# Mutating a nanobody against XisI

The target was the bacterial XisI protein.

Target sequence: MDKLNQYQTIIQDLLLEHAKTKPAYGDIEVDVSFDAERHHYQIWHTGWLQKRWVHHCPMHFTIRNNKIWLLANSTEYDLAQELVEQGVPKQDIVLGFHPSYMRELSDYAVG

Starting nanobody (VHH), numbered sequentially: DVQLQASGGGSVQAGGSLRLSCVASQNVSKFLSLGWYRQVPGSQRERVALINNVMPIYAGSVEGRFTISRDNAKNSIYLQMNNLKPEDSAVYYCRAYNRKKYWGQGTQVTVSS

Modelled complex:
């Protein structure tokens, strides 16, 4: 099994596990959105919190050049470390929400 | 709550084999990954083998000699250890992971030269 298929499955399993938890307040739906052809894997929160429409993507991964790019994490979970706990080497993880000069300061890959 | 019971450790001469077992109190299929770790006194635990829903992953030092497997019907994971070396001597711990880490109590493996 090549890295692309391995990483796709790891990401999907991780996001499905996270999607079991709903926000504590509001009428918020939690949905996963998986595009296996373009390799975008997301969680979405949509719904009403009192009078405010919530439309938010707290978690977003993509796969690029056989590496996992973390594009969004607005949660308190350390999603990069969660990938490591699933066996992904740090050299195959990119903190994509950081500019490249910041990525050079971490143990994760630059790109 | 998850409880893990590890067994199968013991003493063997170099070149020998052992099979470790770990029985979980819950269905092992619910976890994102299952693994075996080892620790010698004064060191941190190191990952030896891990099995997720994709494939097993091994530390380089044990690749080709150790095999991790699971039996969902018995809520168990196993580590078959062949061609054991003295540097494999350690306490071995099974781990189940589902965003939280659940550890077994450990089983001692001692390999004499």
């Amino acid at each position: 099994m090549d890295k692309l298929n391995q990483y796709q499955t790891i990401i999907q399993d991780l996001l499905l596990e996270h999607a079991k938890t709903k926000p504590a307040y509001g009428d918020i739906e939690v949905d996963v959105s998986f595009d296996a052809e373009r390799h975008h894997y997301q969680i979405w929160h949509t719904g009403w919190l009192q009078k405010r429409w919530v439309h938010h993507c707290p978690m977003h991964f993509t796969i690029r050049n056989n590496k996992i790019w973390l594009l969004a994490n607005s949660t308190e979970y350390d999603l990069a470390q969660e990938l490591v706990e699933q066996g992904v080497p740090k050299q195959d993880i990119v903190l994509g929400f950081h500019p490249s000069y910041m990525r050079e300061l971490s143990d994760y890959a630059v790109g | 709550d998850v409880q893990l019971q590890a067994s199968g450790g013991g003493s063997v001469q170099a070149g020998g084999s052992l099979r470790l077992s770990c029985v979980a109190s819950q269905n092992v299929s619910k976890f994102l990954s299952l693994g075996w770790y080892r620790q010698v006194p004064g060191s941190q635990r190191e990952r030896v083998a891990l099995i997720n829903n994709v494939m097993p992953i091994y530390a380089g030092s044990v690749e080709g000699r150790f095999t991790i497997s699971r039996d969902n019907a018995k809520n168990s994971i196993y580590l078959q250890m062949n061609n054991l070396k003295p540097e494999d001597s350690a306490v071995y711990y099974c781990r189940a992971y589902n965003r939280k880490k659940y550890w077994g109590q450990g089983t001692q493996v001692t390999v004499s030269s």

All structures here are models, and every reported gain, loss or neutral effect is a computational estimate rather than a measurement.

## Round 1: R99G

With R99G, the binder was predicted to grip the target far worse than the starting design did. In CDR3, R99 had rested against the target's E17 and H18 and hydrogen-bonded to H18 and Y77. The glycine variant could not be placed reliably on the target. Glycine both removes the side chain and loosens the backbone, and either could have mattered.

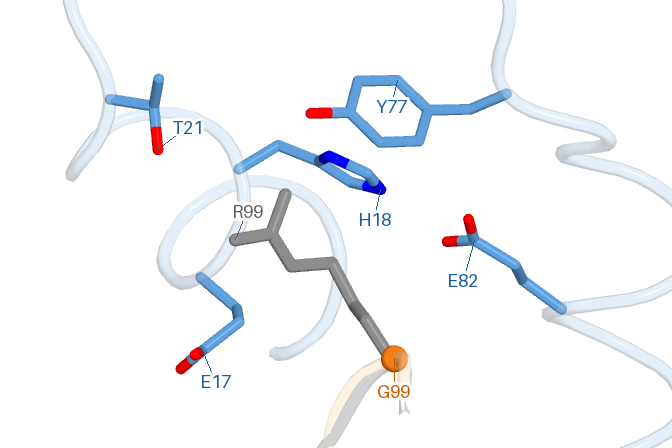
R99G near target E17, H18, Y77 and E82, with the old side chain in gray, the new residue in orange and target residues in blue. Here and below, any dashes link polar atoms that lie close in one sampled model; only those that persist from model to model count as bonds in the text.

## Round 2: N98T

The N98T mutant came out as affinity-neutral in the prediction. CDR3's N98 had leaned on the target's E17 and hydrogen-bonded to it. Threonine lost the packing but kept the bond, suggesting that another small donor could serve here. The starting design remained the running best.

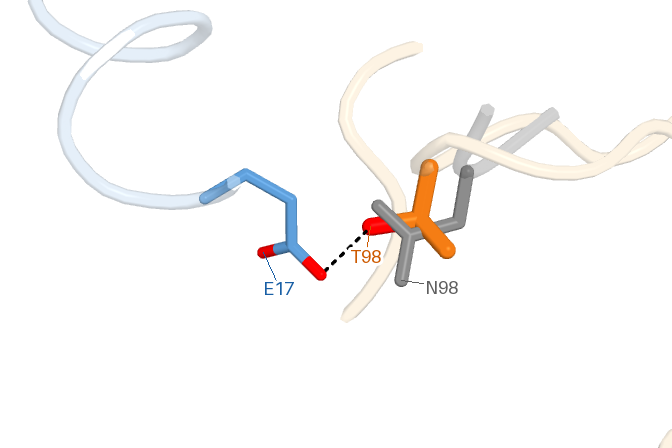
N98T beside target E17.

## Round 3: I57V

The I57V variant's predicted affinity increased. In CDR2, I57 had lain against the target's loop residue G87, which the shorter valine only grazed. Elsewhere, binder L32 gained contact with target L14 and Q86, and binder S33 formed a hydrogen bond to the backbone of target E85. Trimming the side chain may have let CDR1 settle closer. This became the running best.

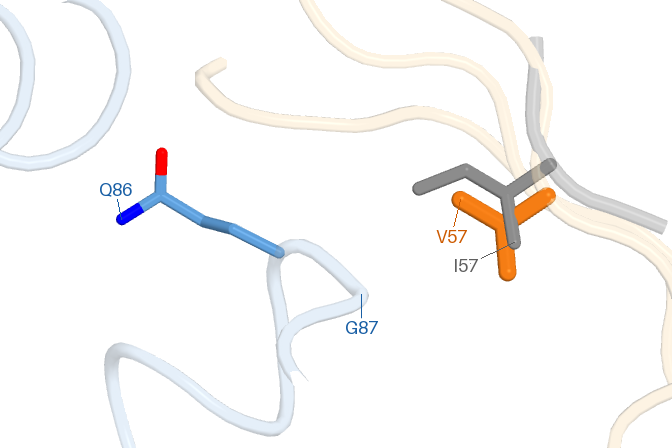
I57V beside target Q86 and G87.

## Round 4: L50Y

With L50Y added to the running best, the modelled grip became far worse. CDR2's L50 had fitted against the target's Q86 and G87, where a helix gives way to a loop. The tyrosine variant had no dependable binding pose, possibly because the ring was too bulky for that spot. The mutation was dropped.

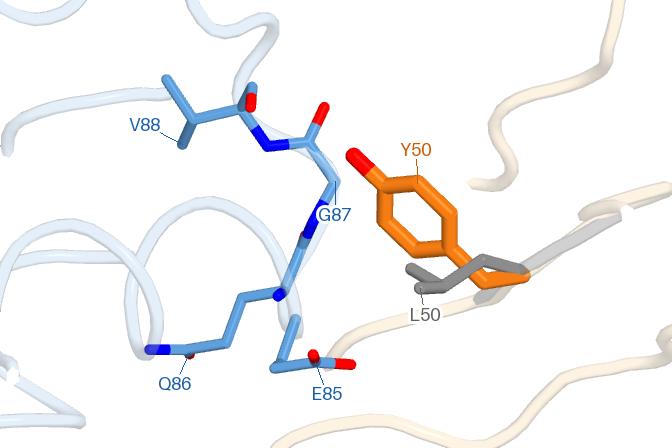
L50Y laid onto the earlier design's pose, with target E85, Q86, G87 and V88.

## Round 5: K30R

K30R was classed as neutral for predicted affinity. CDR1's K30 had made no lasting contact with the target, and arginine merely brushed the target's E17. Swapping one positive side chain for another at the fringe apparently changed little, and lysine stayed.

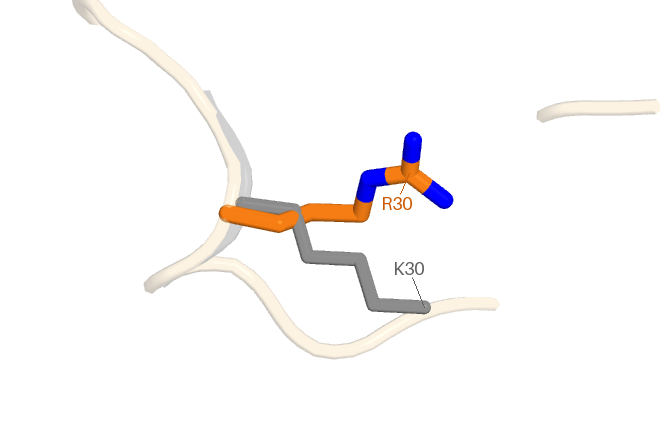
K30R, with no target residue close enough to be drawn.

## Round 6: K101I

The K101I variant's computed affinity fell sharply. CDR3's K101 had lain along the target's E85 and formed a salt bridge with it. Isoleucine, uncharged and shorter, made no consistent contact. Losing the partner for that acidic residue was the likely cost, and the running best stood.

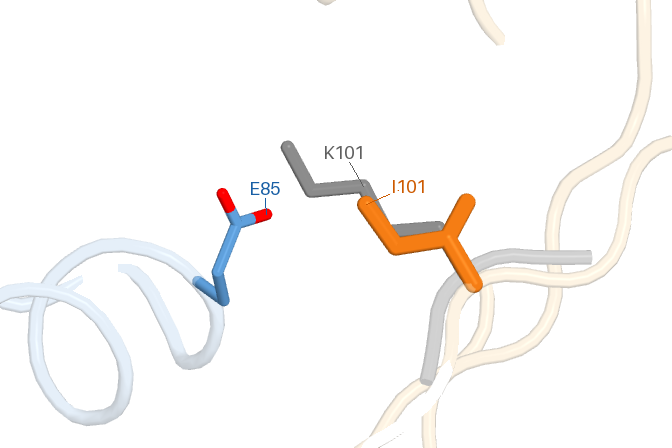
K101I beside target E85.

## Round 7: N53H

With N53H, the binder was expected to hold the target about as well as the running best. CDR2's N53 had hydrogen-bonded to the target's helical D13. Histidine kept that bond and added some packing against D13, but this brought no clear benefit and was not carried forward.

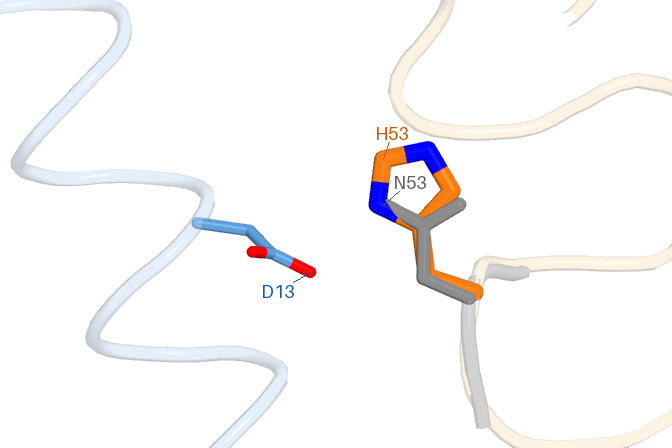
N53H beside target D13.

## Round 8: K101P

The prediction put K101P in the affinity-reducing class. Like isoleucine, proline gave up the lysine's salt bridge and packing with target E85, again pointing to the value of a positive charge here. The contacts did not explain why the loss was smaller than with isoleucine. K101 was retained.

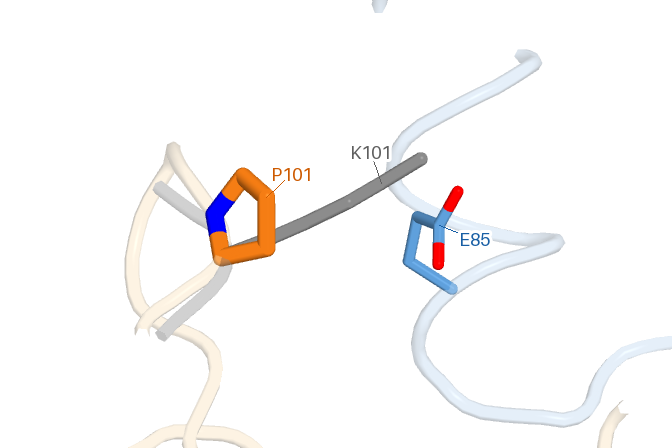
K101P beside target E85.

## Round 9: N53R

The N53R variant's predicted affinity rose. Arginine replaced the asparagine's hydrogen bond to target D13 with a salt bridge, and the neighboring binder residue V54 gained contact with target I10. Since the mostly uncharged histidine had made little difference, a full positive charge was probably what suited this aspartate. The running best now carried I57V+N53R.

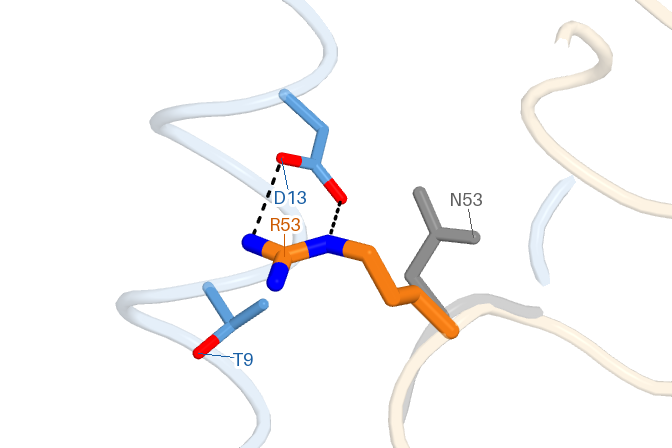
N53R beside target T9 and D13.

## Round 10: P56T

With P56T, the modelled grip improved. Neither proline nor threonine at this CDR2 position touched the target consistently, but their neighbors gained contacts. The backbone of binder V54 formed a hydrogen bond to target Q6, and binder M55 reached target I10 and G87. Removing proline's rigid ring may have let the loop fit the surface better. I57V+N53R+P56T became the running best.

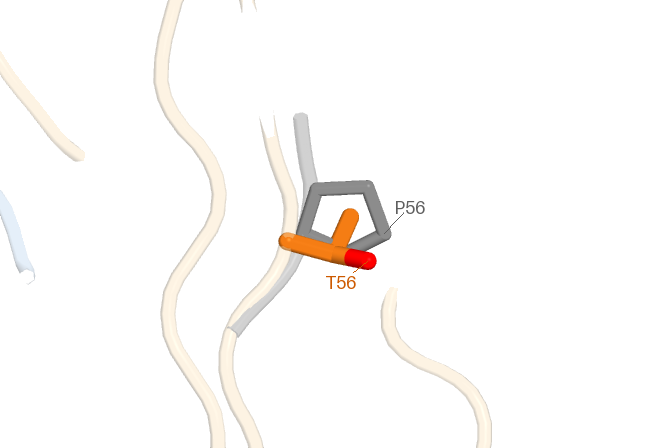
P56T, with no target residue near enough to be drawn.

## Round 11: R99P

R99P fell in the neutral class for computed affinity. In the running best, R99 touched the target's E17, H18 and Y77, hydrogen-bonded to H18 and Y77, and formed a salt bridge with E82. Proline kept only some packing against E82, so the contacts did not explain the tolerance.

Set beside round 1, this hinted that loop stiffness mattered more than arginine's bonds, although glycine had been tested on an earlier design. R99 stayed.

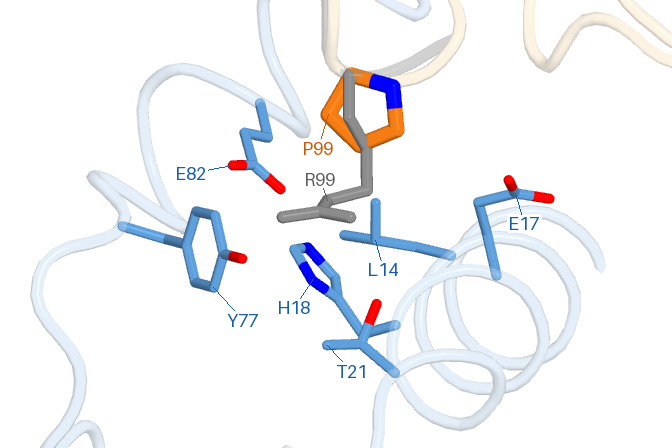
R99P near target E17, H18, Y77 and E82.

## Round 12: V54Q

The V54Q variant's predicted affinity dropped steeply. CDR2's V54 had nestled among the target's M1, Q6, T9 and I10, with its backbone hydrogen-bonded to Q6. Glutamine touched only Q6 and T9 and lost that bond. A longer, polar side chain seemed a poor match for the greasy M1 and I10, and valine was kept.

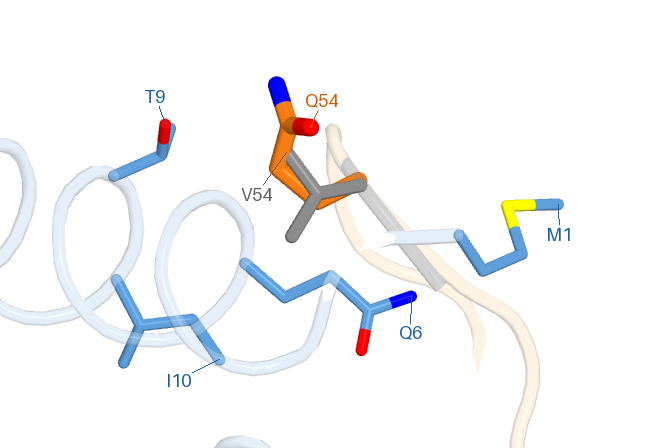
V54Q among target M1, Q6, T9 and I10.

## Round 13: L32N

With L32N, the binder was predicted to hold on less well than the running best. CDR1's L32 had spanned two target helices, touching D13, L14 and E17 on one and Q86 on the other. Asparagine reached only Q86. Binder N98 also lost its hydrogen bond to target E17, while binder R99 gained one to target T21. The polar amide probably could not replace leucine's hydrophobic bridge, and it was not adopted.

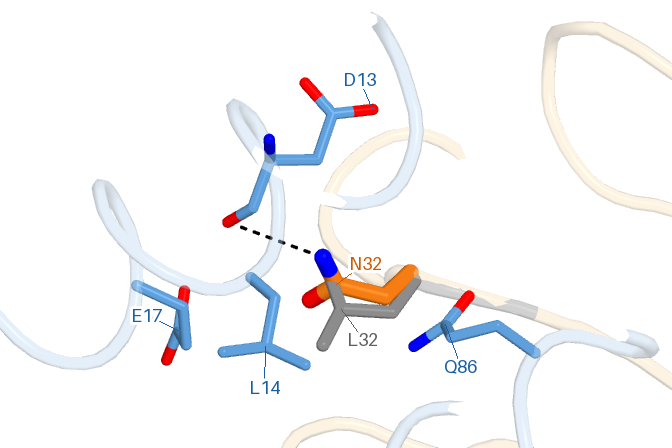
L32N among target D13, L14, E17 and Q86.

## Round 14: L50F

L50F was classed as strongly affinity-reducing in the prediction. Phenylalanine kept the leucine's contacts with target Q86 and G87 and added E85, but its surroundings suffered. Binder R47, in the framework, lost its hydrogen bond to the target's V84 backbone, and binder L32 lost contact with Q86. Binder S33 switched its bond from the E85 backbone to Q86.

With tyrosine also faring badly, ring bulk looked like the shared problem. L50 remained.

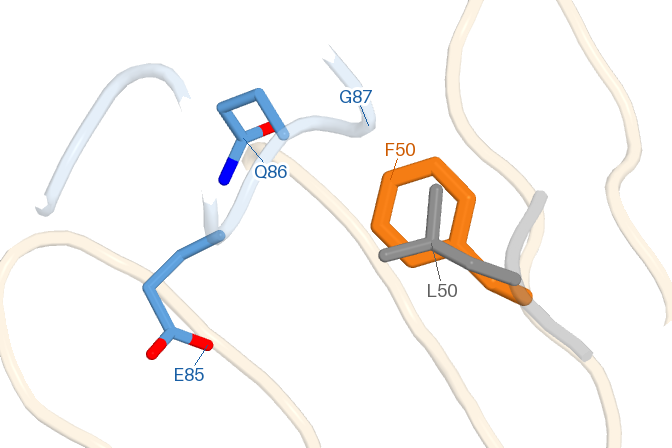
L50F beside target E85, Q86 and G87.

## Round 15: L32I

The L32I variant's modelled affinity decreased greatly. Isoleucine kept the leucine's contacts with target D13, L14 and E17 but missed Q86. Binder L50 lost touch with target G87, and binder Y97 with target E85, while S33 again traded the E85 backbone for Q86. New contacts from binder R53 to target T9 and binder R99 to target T21 did not compensate.

Asparagine had kept one side of the bridge and isoleucine the other, suggesting that leucine's shape was needed to reach both. The running best was unchanged.

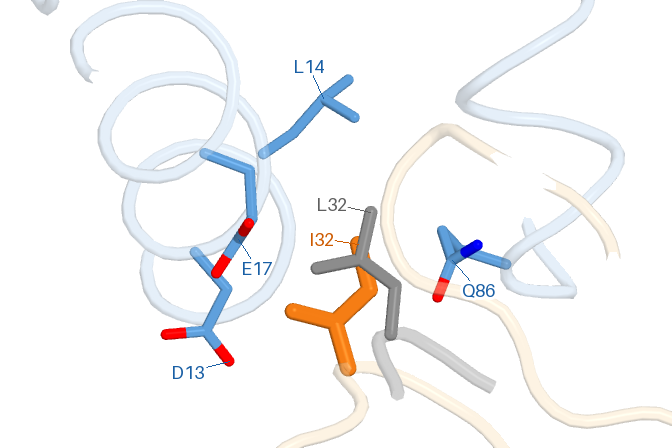
L32I among target D13, L14, E17 and Q86.

## Round 16: N52L

With N52L, the predicted grip weakened. CDR2's N52 had hydrogen-bonded to the backbone of target Q86, which leucine's side chain cannot do. Leucine instead lay against target I10 and Q86. Binder S33 and the backbone of binder L32 gained bonds to Q86, but the S33 bond to the E85 backbone disappeared, as did L32's packing with Q86 and L50's with G87. The asparagine had probably helped hold these loops in position, and it was kept.

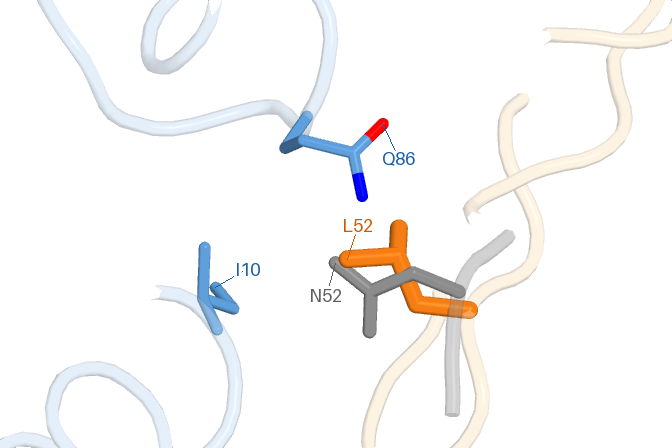
N52L beside target I10 and Q86.

## The final design

The best design overall was I57V+N53R+P56T, with all its mutations in CDR2. It was predicted to bind far better than the starting nanobody, and its interface was modelled with confidence.

Final sequence: DVQLQASGGGSVQAGGSLRLSCVASQNVSKFLSLGWYRQVPGSQRERVALINRVMTVYAGSVEGRFTISRDNAKNSIYLQMNNLKPEDSAVYYCRAYNRKKYWGQGTQVTVSS

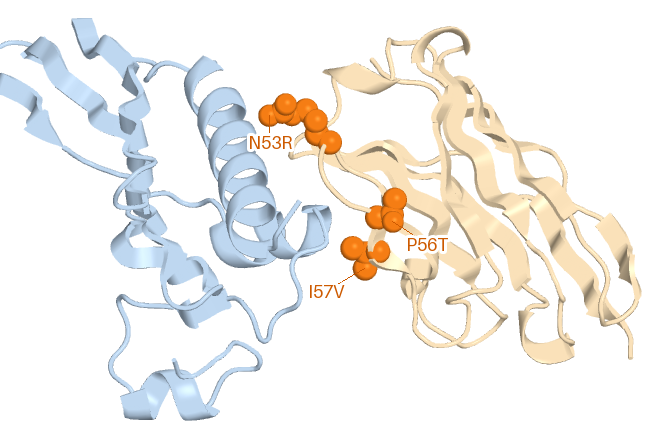
The final complex, with the target in pale blue, the binder in pale orange and the mutated side chains as orange spheres.

## What this target wants

The predictions favored positive side chains facing the target's acidic helical residues: binder R53 at D13 and binder K101 at E85. They also favored hydrophobic side chains of a particular shape, with binder L32 bridging the helices, L50 against target Q86 and G87, and V54 among target M1, Q6, T9 and I10.

Hydrogen bonds to the target's V84–Q86 backbone came from binder S33, R47, N52 and R95, though only N52 was tested directly. Binder R95 also paired with the charge of E85, and Y97 lay against E85 and Q86. Within CDR2, the models preferred valine over isoleucine at 57 and threonine over proline at 56, apparently through better contacts elsewhere.

The substitutions tried at binder positions 30 and 98 were tolerated, as was proline at 99. The predictions argued against glycine at 99, aromatic rings at 50, asparagine or isoleucine at 32, leucine at 52, glutamine at 54 and removing the charge at 101.